# A minibinder at the strands and loops of a JAB domain

The target, a JAB domain-containing protein from an unclassified Cytobacillus: MQEAIYEIVNIKQEIFNWDRPVIKVTGVADVVDFIVSEIGFEDRKVCLALMLNTKLEVIATHRYSVGSLDSSIVHPREALKAAILNNACGVILCHQNTSGAMDVSKDDYLVYERMKEACYIVGIDLLDYLIVTYKSEYRSLREIGDLERRTILNP

The starting minibinder, 63 residues long: GRDRTVTLDPQEGGHFTARATGIKDGRPITVTREETSTDDMVRDFVMSQVRRALDRLLAAPSN

Folding the sequences together gives this model.
């Protein structure tokens, strides 16, 4: 008996909710409001990927980690699989802090750096990693990384 | 690296033009895109997309 081998014969994308208003990202504030509406009131940590086309429109979302408290089990392939299948050229990653605190953990930063490397290799732009609260407060790991580089070069 | 220039020209009201210019077969090739935003995340993305579009044109067969 042969071992089982999977073959992907066809991949189809079906349009869902095309009658809804298109979310165009004009800035971080727009996307934070959308993120909070999607995951900000969950009673557990949810990691969400927003997939963007070249026109800065959110064409898909994917919850690539739900309820995980250990960032070591967050795999880039879960977010990137969704981005590739949806033909995204850009991704915004995010999660909410269920406590309502604005803390950025060491594990959050490690996930961001891992995702940044994976996106670079695959050729998909990682626009930002946003940590949000239900109050629409946020931290941008892109902005934090920029400040840290500036501080290192100018001690 | 490729011999290319990527610039962003900000204008009034948050409008900007992103421009990527390279050389193919001794001729300049330019890709431009206009967008409206003052947000650095958005501007960086648009610049990256214009650069990628240029890279595709530079890599295409000449005939």
């Amino acid at each position: 008996m042969q071992e089982a081998i999977y073959e992907i014969v066809n991949i189809k994308q079906e349009i869902f909710n095309w009658d809804r208003p298109v979310i165009k990202v004009t800035g971080v504030a727009d996307v934070v409001d959308f993120i909070v509406s999607e995951i900000g009131f969950e009673d557990r940590k949810v990691c969400l990927a927003l997939m963007l086309n070249t026109k800065l429109e959110v064409i898909a979302t994917h919850r690539y980690s739900v309820g995980s408290l250990d960032s070591s089990i967050v795999h880039p392939r879960e977010a990137l699989k969704a981005a590739i299948l949806n033909n995204a050229c850009g991704v915004i990653l995010c999660h909410q802090n269920t406590s309502g605190a604005m803390d950025v953990s060491k594990d959050d930063y490690l996930v961001y750096e891992r995702m940044k490397e994976a996106c670079y290799i695959v050729g998909i732009d990682l626009l930002d990693y946003l940590i949000v609260t239900y109050k629409s407060e946020y931290r941008s790991l892109r902005e934090i990384g920029d400040l840290e580089r500036r501080t290192i070069l100018n001690p | 690296g490729r011999d290319r220039t990527v610039t962003l020209d900000p204008q009034e009201g948050g409008h900007f033009t992103a421009r990527a210019t390279g050389i193919k077969d001794g001729r300049p090739i330019t890709v431009t895109r206009e967008e409206t935003s003052t947000d650095d995340m958005v501007r960086d993305f648009v610049m990256s997309q214009v650069r990628r579009a240029l890279d595709r044109l530079l890599a295409a067969p000449s005939n």

The site combined target loops (Lys24 to Gly27, Asn53 to Leu56, and the stretch from Gly123 to Asp128) with the strand residues Cys89 and Ile92 and the helical Val28 and Arg142. The binder faced it with its third strand, its first helix and the loop joining them. A script chose the substitutions, and each round was built on and compared with the running best. All structures and binding effects here were computed, and however believable, none was measured.

## The connecting loop and the helix face

Round 1, D39H+Q49M, ranked far lower than the start. In the binder's loop, Asp39 had hydrogen-bonded to the backbone of target Val28, whereas histidine only rested against Thr26 and Gly27. On the helix, Gln49 had hydrogen-bonded to target Asp125, while methionine lay against Thr54 and Cys89. The added nonpolar contact apparently did not make up for the lost polar bonds.

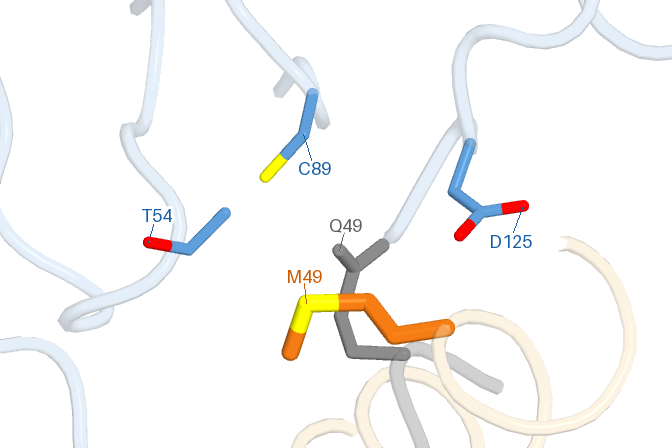
Q49M beside target Thr54, Cys89 and Asp125, with the old side chain in gray, the new one in orange and target residues in blue. Throughout, dashed lines are the polar contacts of just the one model drawn; the discussion ignores those that don't recur across predictions.

D39Q+D44Q, in round 2, was predicted to be very damaging. Binder Gln39 still touched target Gly27 but made no bond to Val28, and Gln44 gave up the faint contact Asp44 had with target Arg142. Binder Val42 also left target Leu56. A short carboxylate is well suited to accepting a backbone hydrogen bond, so position 39 was a plausible source of the drop.

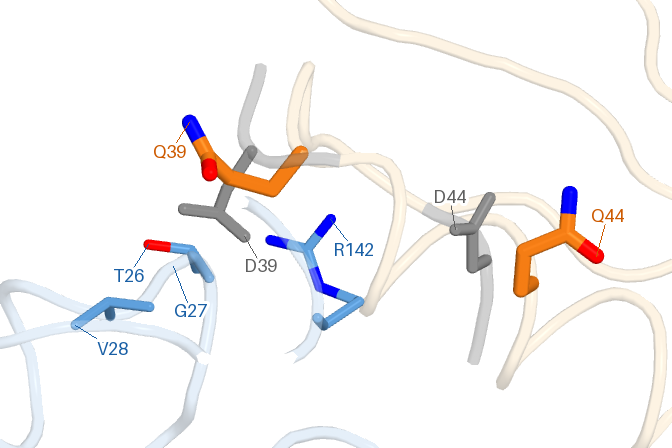
D39Q+D44Q with target Thr26, Gly27, Val28 and Arg142.

Round 3 tried R33K+Q49E and ranked much lower. On the binder's strand, lysine kept the arginine's hydrogen bond to the backbone of target Thr54. Glu49, however, replaced a bond to target Asp125 with a negative charge close to it, and repulsion was the likely cost. Binder Val42 and Arg52 also lost their packing against target Leu56 and Gly123, respectively.

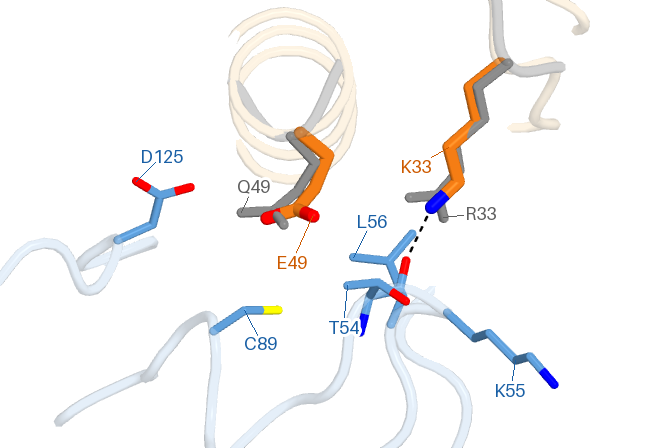
R33K+Q49E with target Thr54, Lys55, Leu56, Cys89 and Asp125.

In round 4, V42H+Q49N was predicted to be severely harmful. The binder could not be placed reliably, so the new contacts were unknown. Its Val42 had nestled among target Val25, Thr26 and Leu56, where a larger, polar ring may have fitted badly. Asn49 may also have been too short to reach target Asp125.

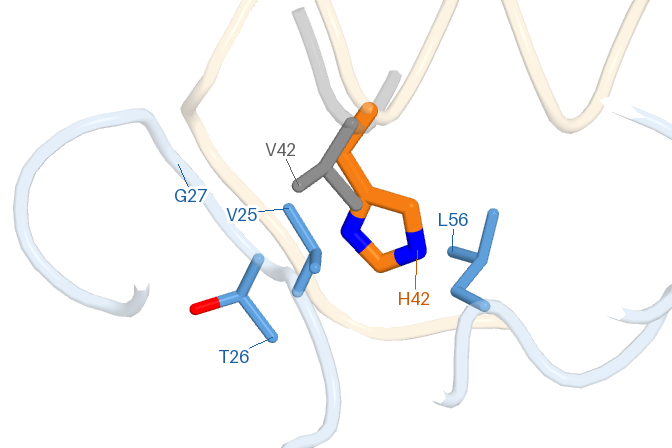
V42H with target Val25, Thr26, Gly27 and Leu56.

S37Y+F45L ranked lower in round 5. Binder Phe45 had spread across target Thr54, Leu56, Cys89, Asp125 and Leu127, and the smaller leucine no longer reached Thr54 or Cys89. Binder Ser48 lost its bond to Asp125, and Arg52 its packing on target Gly123. In the loop, Tyr37 gave up the serine's bond to the backbone of target Thr26, though binder Thr38 bonded there instead. The shrunken hydrophobic contact may have outweighed that gain.

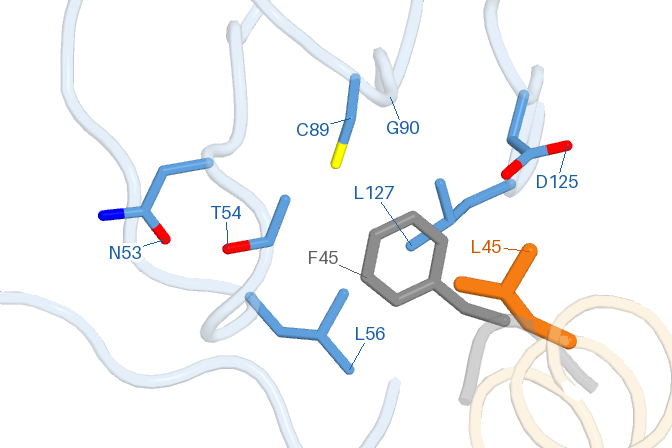
F45L with target Asn53, Thr54, Leu56, Cys89, Gly90, Asp125 and Leu127.

## The strand and the helix around target Thr54 and Asp125

Round 6, E35S+S48D, was predicted to be highly damaging and gave no dependable binding mode. Binder Glu35 had formed a salt bridge with target Lys24 and leaned on Leu56, roles that a short, neutral serine could hardly fill. Binder Ser48 had hydrogen-bonded to target Asp125, so aspartate there probably set one acid against another.

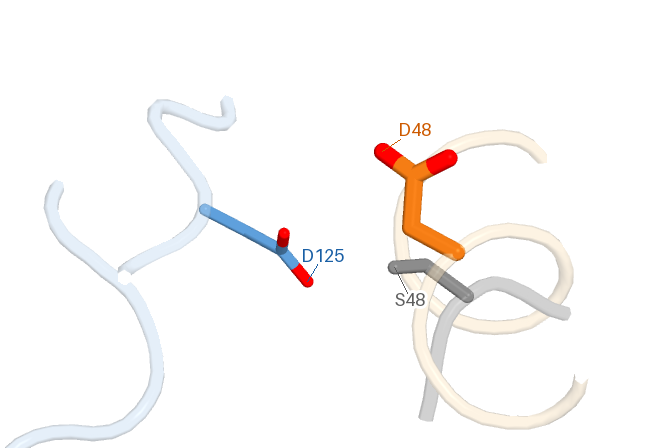
S48D beside target Asp125.

R33Q+Q49V ranked higher in round 7 and became the running best. Binder Gln33 preserved the hydrogen bond to the backbone of target Thr54, showing that this bond needed no positive charge. Val49 gave up the contacts with target Asp125 and Cys89 and packed against Thr54, while binder Phe45 extended its contact to target Gly90. A compact, branched side chain may have let the helix settle better. Met49 had also reached Thr54, so that contact alone was no explanation, and neither substitution was tested by itself.

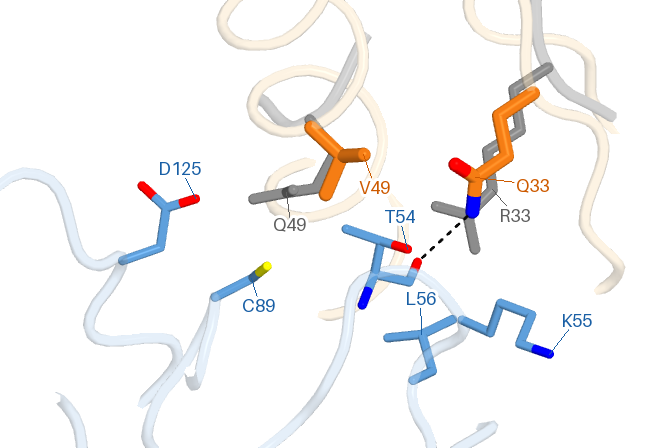
R33Q+Q49V with target Thr54, Lys55, Leu56, Cys89 and Asp125.

With E35D+F45D, round 8 ranked far below the new running best, and the binder's position became uncertain. Aspartate at binder position 45 removed the broad aromatic contact and would have put a charge among target Leu56, Leu127 and the acidic Asp125. Asp35 kept the glutamate's charge but perhaps lacked the reach for target Lys24.

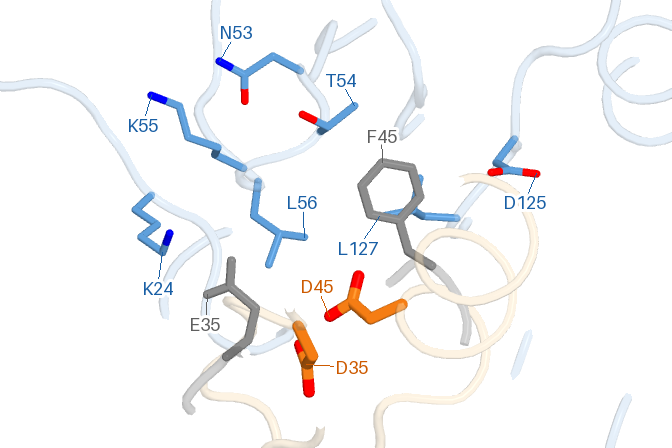
E35D+F45D laid onto the earlier design's pose, with target Lys24, Asn53, Thr54, Lys55, Leu56, Asp125 and Leu127.

## The loop along target Thr26 and the neighboring helix

Round 9 brought S37E+D44Y, which was predicted to be advantageous and was carried forward alongside R33Q+Q49V. Neither new side chain did much at the interface. Binder Glu37 only grazed target Thr26, where serine had bonded to the backbone. Tyr44 had no lasting target contact, although Asp44 had formed a salt bridge with target Arg142 in the round 7 design.

The visible gain was at binder Thr38, which now hydrogen-bonded to both the backbone and the side chain of target Thr26, including a backbone-to-backbone link. The benefit therefore seemed indirect, perhaps a better-seated loop. In this design, binder Asp39 and Asp40 formed salt bridges with Arg142.

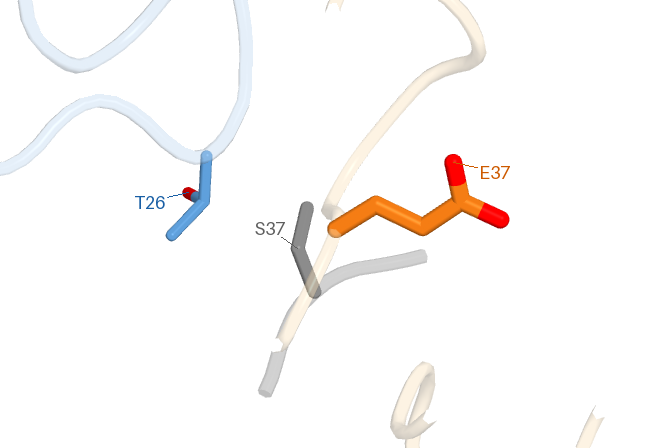
S37E beside target Thr26.

Round 10, E37F+S48T, ranked much lower. Binder Phe37 brushed target Thr26 as lightly as glutamate had, but Thr38 lost its bond to that residue's side chain. Binder Asp39 and Asp40 both let go of target Arg142, which Met41 now touched. On the helix, Thr48 pressed against target Asp125 without the serine's hydrogen bond. Polar contacts had given way to simple packing in both places, which probably explained the fall.

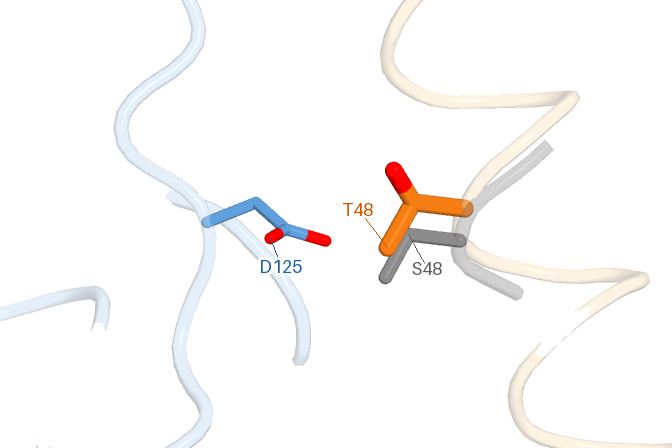
S48T beside target Asp125.

Q33R+V49Q restored the starting residues at those positions in round 11 and was predicted to be strongly harmful. Binder Arg33 bonded to the backbone of target Thr54 just as glutamine had. Gln49 regained its bond to target Asp125 but left Thr54, and binder Val46 lost contact with target Leu56. The round 7 pair thus still mattered with the altered loop, and a recovered hydrogen bond did not ensure a better design.

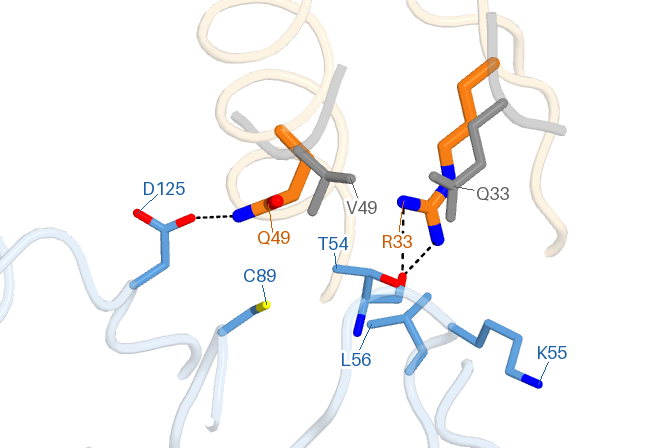
Q33R+V49Q with target Thr54, Lys55, Leu56, Cys89 and Asp125.

## The flanks near target Gly123 and Arg142

In round 12, T36L+R52L ranked far lower, with no trustworthy arrangement of the complex. Binder Thr36, on the strand, had hardly touched target Thr26. Arg52, by contrast, had lain against target Gly123, hydrogen-bonded to its backbone and formed a salt bridge with Asp125. Leucine could supply neither polar interaction, making it the likelier cause.

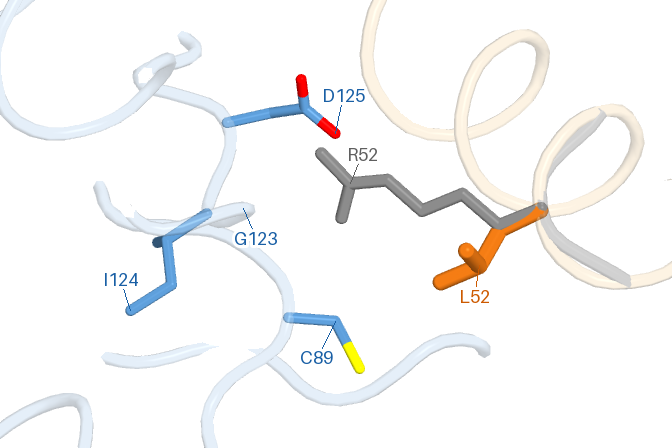
R52L laid onto the earlier design's pose, with target Cys89, Gly123, Ile124 and Asp125.

The round 13 pair, E37S+D40P, was predicted to be harmful. Binder Ser37 recovered its bond to the backbone of target Thr26, while Thr38 lost all its bonds to that residue, suggesting that the two were alternative partners. Pro40 only skimmed target Arg142, giving up the aspartate's salt bridge, though it also removed a like charge near target Asp146. Proline's rigidity may have reshaped the loop as well.

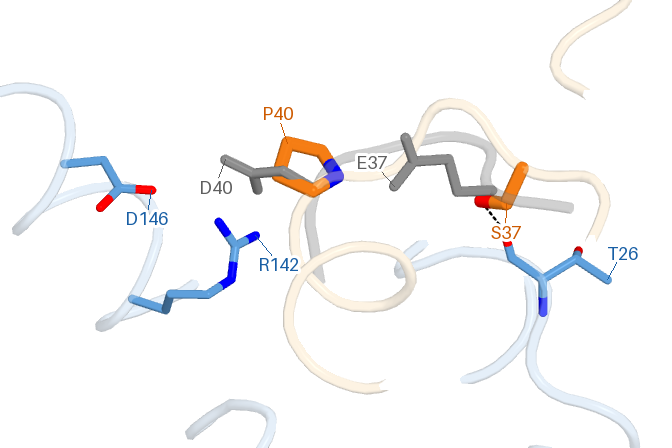
E37S+D40P with target Thr26, Arg142 and Asp146.

Round 14 introduced V42T+R52W, which ranked much lower and left the binding mode unresolved. Threonine is close to valine in shape, but at binder position 42 it would have brought a hydroxyl up to the nonpolar target Val25 and Leu56. Trp52 offered bulk without the charge that had paired with target Asp125. Either change could have been responsible.

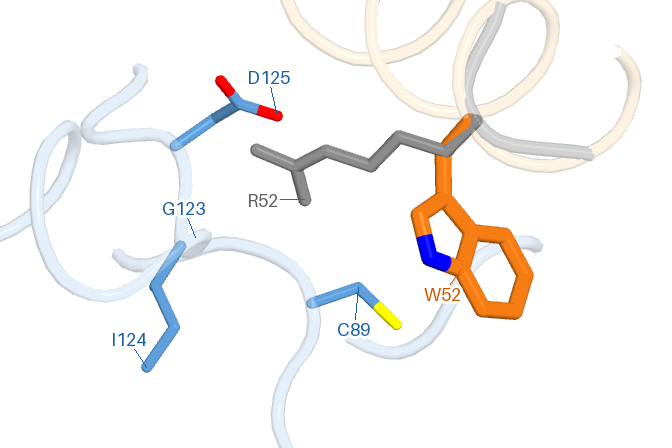
R52W laid onto the earlier design's pose, with target Cys89, Gly123, Ile124 and Asp125.

## The hydrophobic center

F45H+V49A was predicted to be very damaging in round 15, and no convincing complex emerged. Histidine kept a ring at binder position 45, but a smaller and more polar one for the surface around target Leu56, Cys89 and Leu127. Alanine probably fell short of target Thr54, which Val49 had touched. Together they would have thinned the helix's nonpolar face.

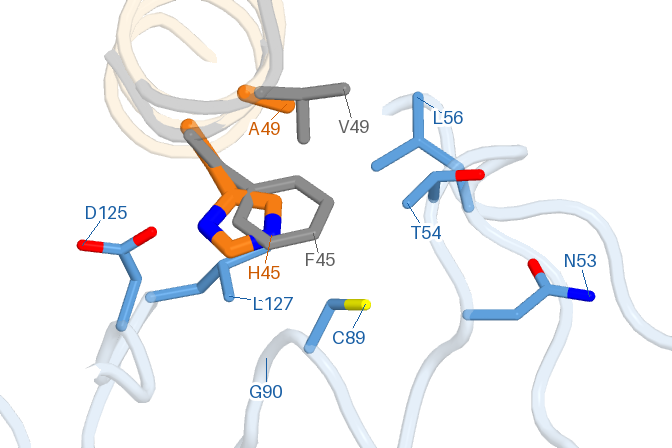
F45H+V49A laid onto the earlier design's pose, with target Asn53, Thr54, Leu56, Cys89, Gly90, Asp125 and Leu127.

Round 16, M41D+V42S, also ranked far lower and could not be positioned with confidence. Binder Met41, at the end of the loop, had reached among target Gly27, Val28, Ile92, Leu127 and Asp128. Aspartate would have placed a charge in that largely nonpolar spot, close to another acid. Ser42 presumably also lost much of the valine's packing on target Val25 and Leu56.

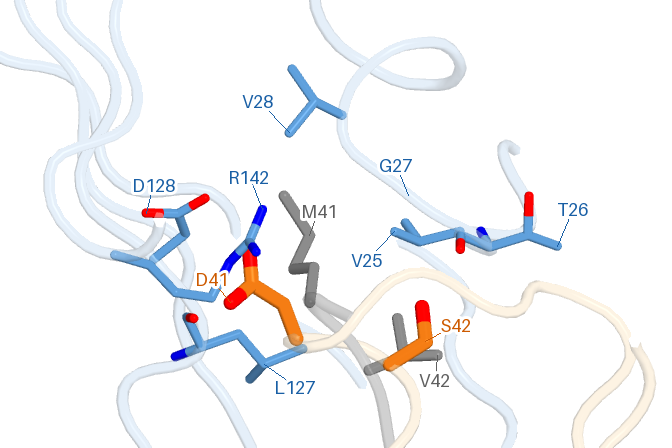
M41D+V42S laid onto the earlier design's pose, with target Val25, Thr26, Gly27, Val28, Leu127, Asp128 and Arg142.

## The loop beside target Gly27 and Val28

Round 17 swapped acid for acid with E37D+D39E and was predicted to be strongly harmful. Binder Asp37 made only glancing contact with target Thr26 and Gly27. Glu39 kept the bond to the backbone of target Val28 and no longer sat near Glu143, but it lost the salt bridge with Arg142, as did binder Asp40. Binder Thr38 lost its backbone-to-backbone link and its bond to the side chain of target Thr26. With charge unchanged, side-chain length appeared to matter in this loop.

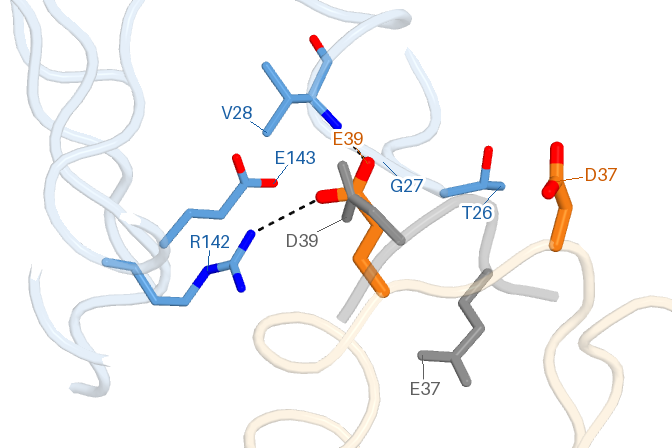
E37D+D39E with target Thr26, Gly27, Val28, Arg142 and Glu143.

E35Y+D39S ranked much lower in round 18. Binder Tyr35 stayed on target Leu56 and bonded to the backbone of Thr54, but the salt bridge with Lys24 was gone. Ser39 abandoned target Gly27, Val28 and Arg142 and bonded to the backbone of Thr26, from which binder Thr38 lost all its bonds. The new hydrogen bonds seemed a poor exchange for the salt bridges and the loop's earlier arrangement.

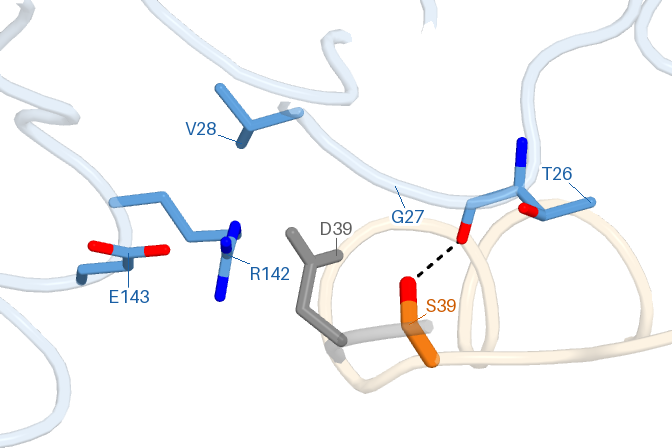
D39S with target Thr26, Gly27, Val28, Arg142 and Glu143.

## The whole interface

The best design overall came from round 9 and carried R33Q+S37E+D44Y+Q49V. It ranked far higher than the start, and its interface was predicted with confidence.

Its sequence: GRDRTVTLDPQEGGHFTARATGIKDGRPITVTQEETETDDMVRYFVMSVVRRALDRLLAAPSN

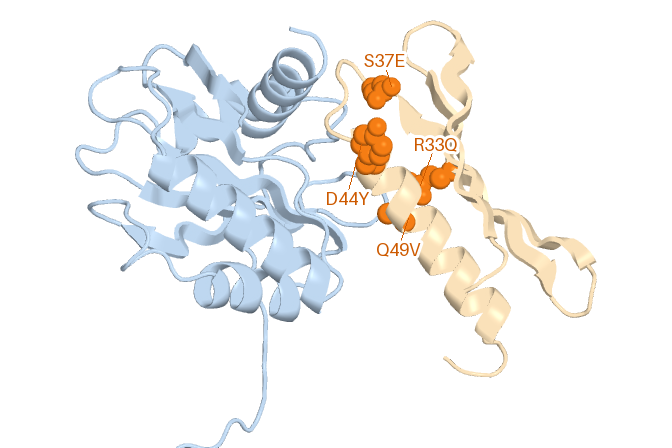
The whole final complex, with the target in pale blue, the binder in pale orange and the side chains that differ from the start as orange spheres.

Every round changed a pair of residues, so preferences at single positions remained inferences. The predictions favored a nonpolar center on the binder: Met41 reaching target Val28, Ile92 and Leu127, Val42 and Val46 against Leu56, a large aromatic Phe45 spanning Leu56, Cys89 and Leu127, and a compact Val49 on Thr54.

Around that center, they favored closely matched polar partners. On the binder's helix, the small hydroxyl of Ser48 and the positive charge of Arg52 met target Asp125. On its strand, a neutral Gln33 bonded to the backbone of target Thr54, and the long acid Glu35 reached Lys24. In its loop, Thr38 bonded to target Thr26, the short acid Asp39 held the Val28 backbone, and both Asp39 and Asp40 paired with Arg142. Binder Glu37 and Tyr44 were favored as a pair despite making little direct contact.

The predictions argued against polar or charged residues at binder positions 41, 42 and 45, a smaller side chain at 45, and acids at 48 or 49 facing target Asp125. They also disfavored giving up the charge at 35 or 52, replacing Asp39, and loop changes that drew binder Thr38 away from target Thr26.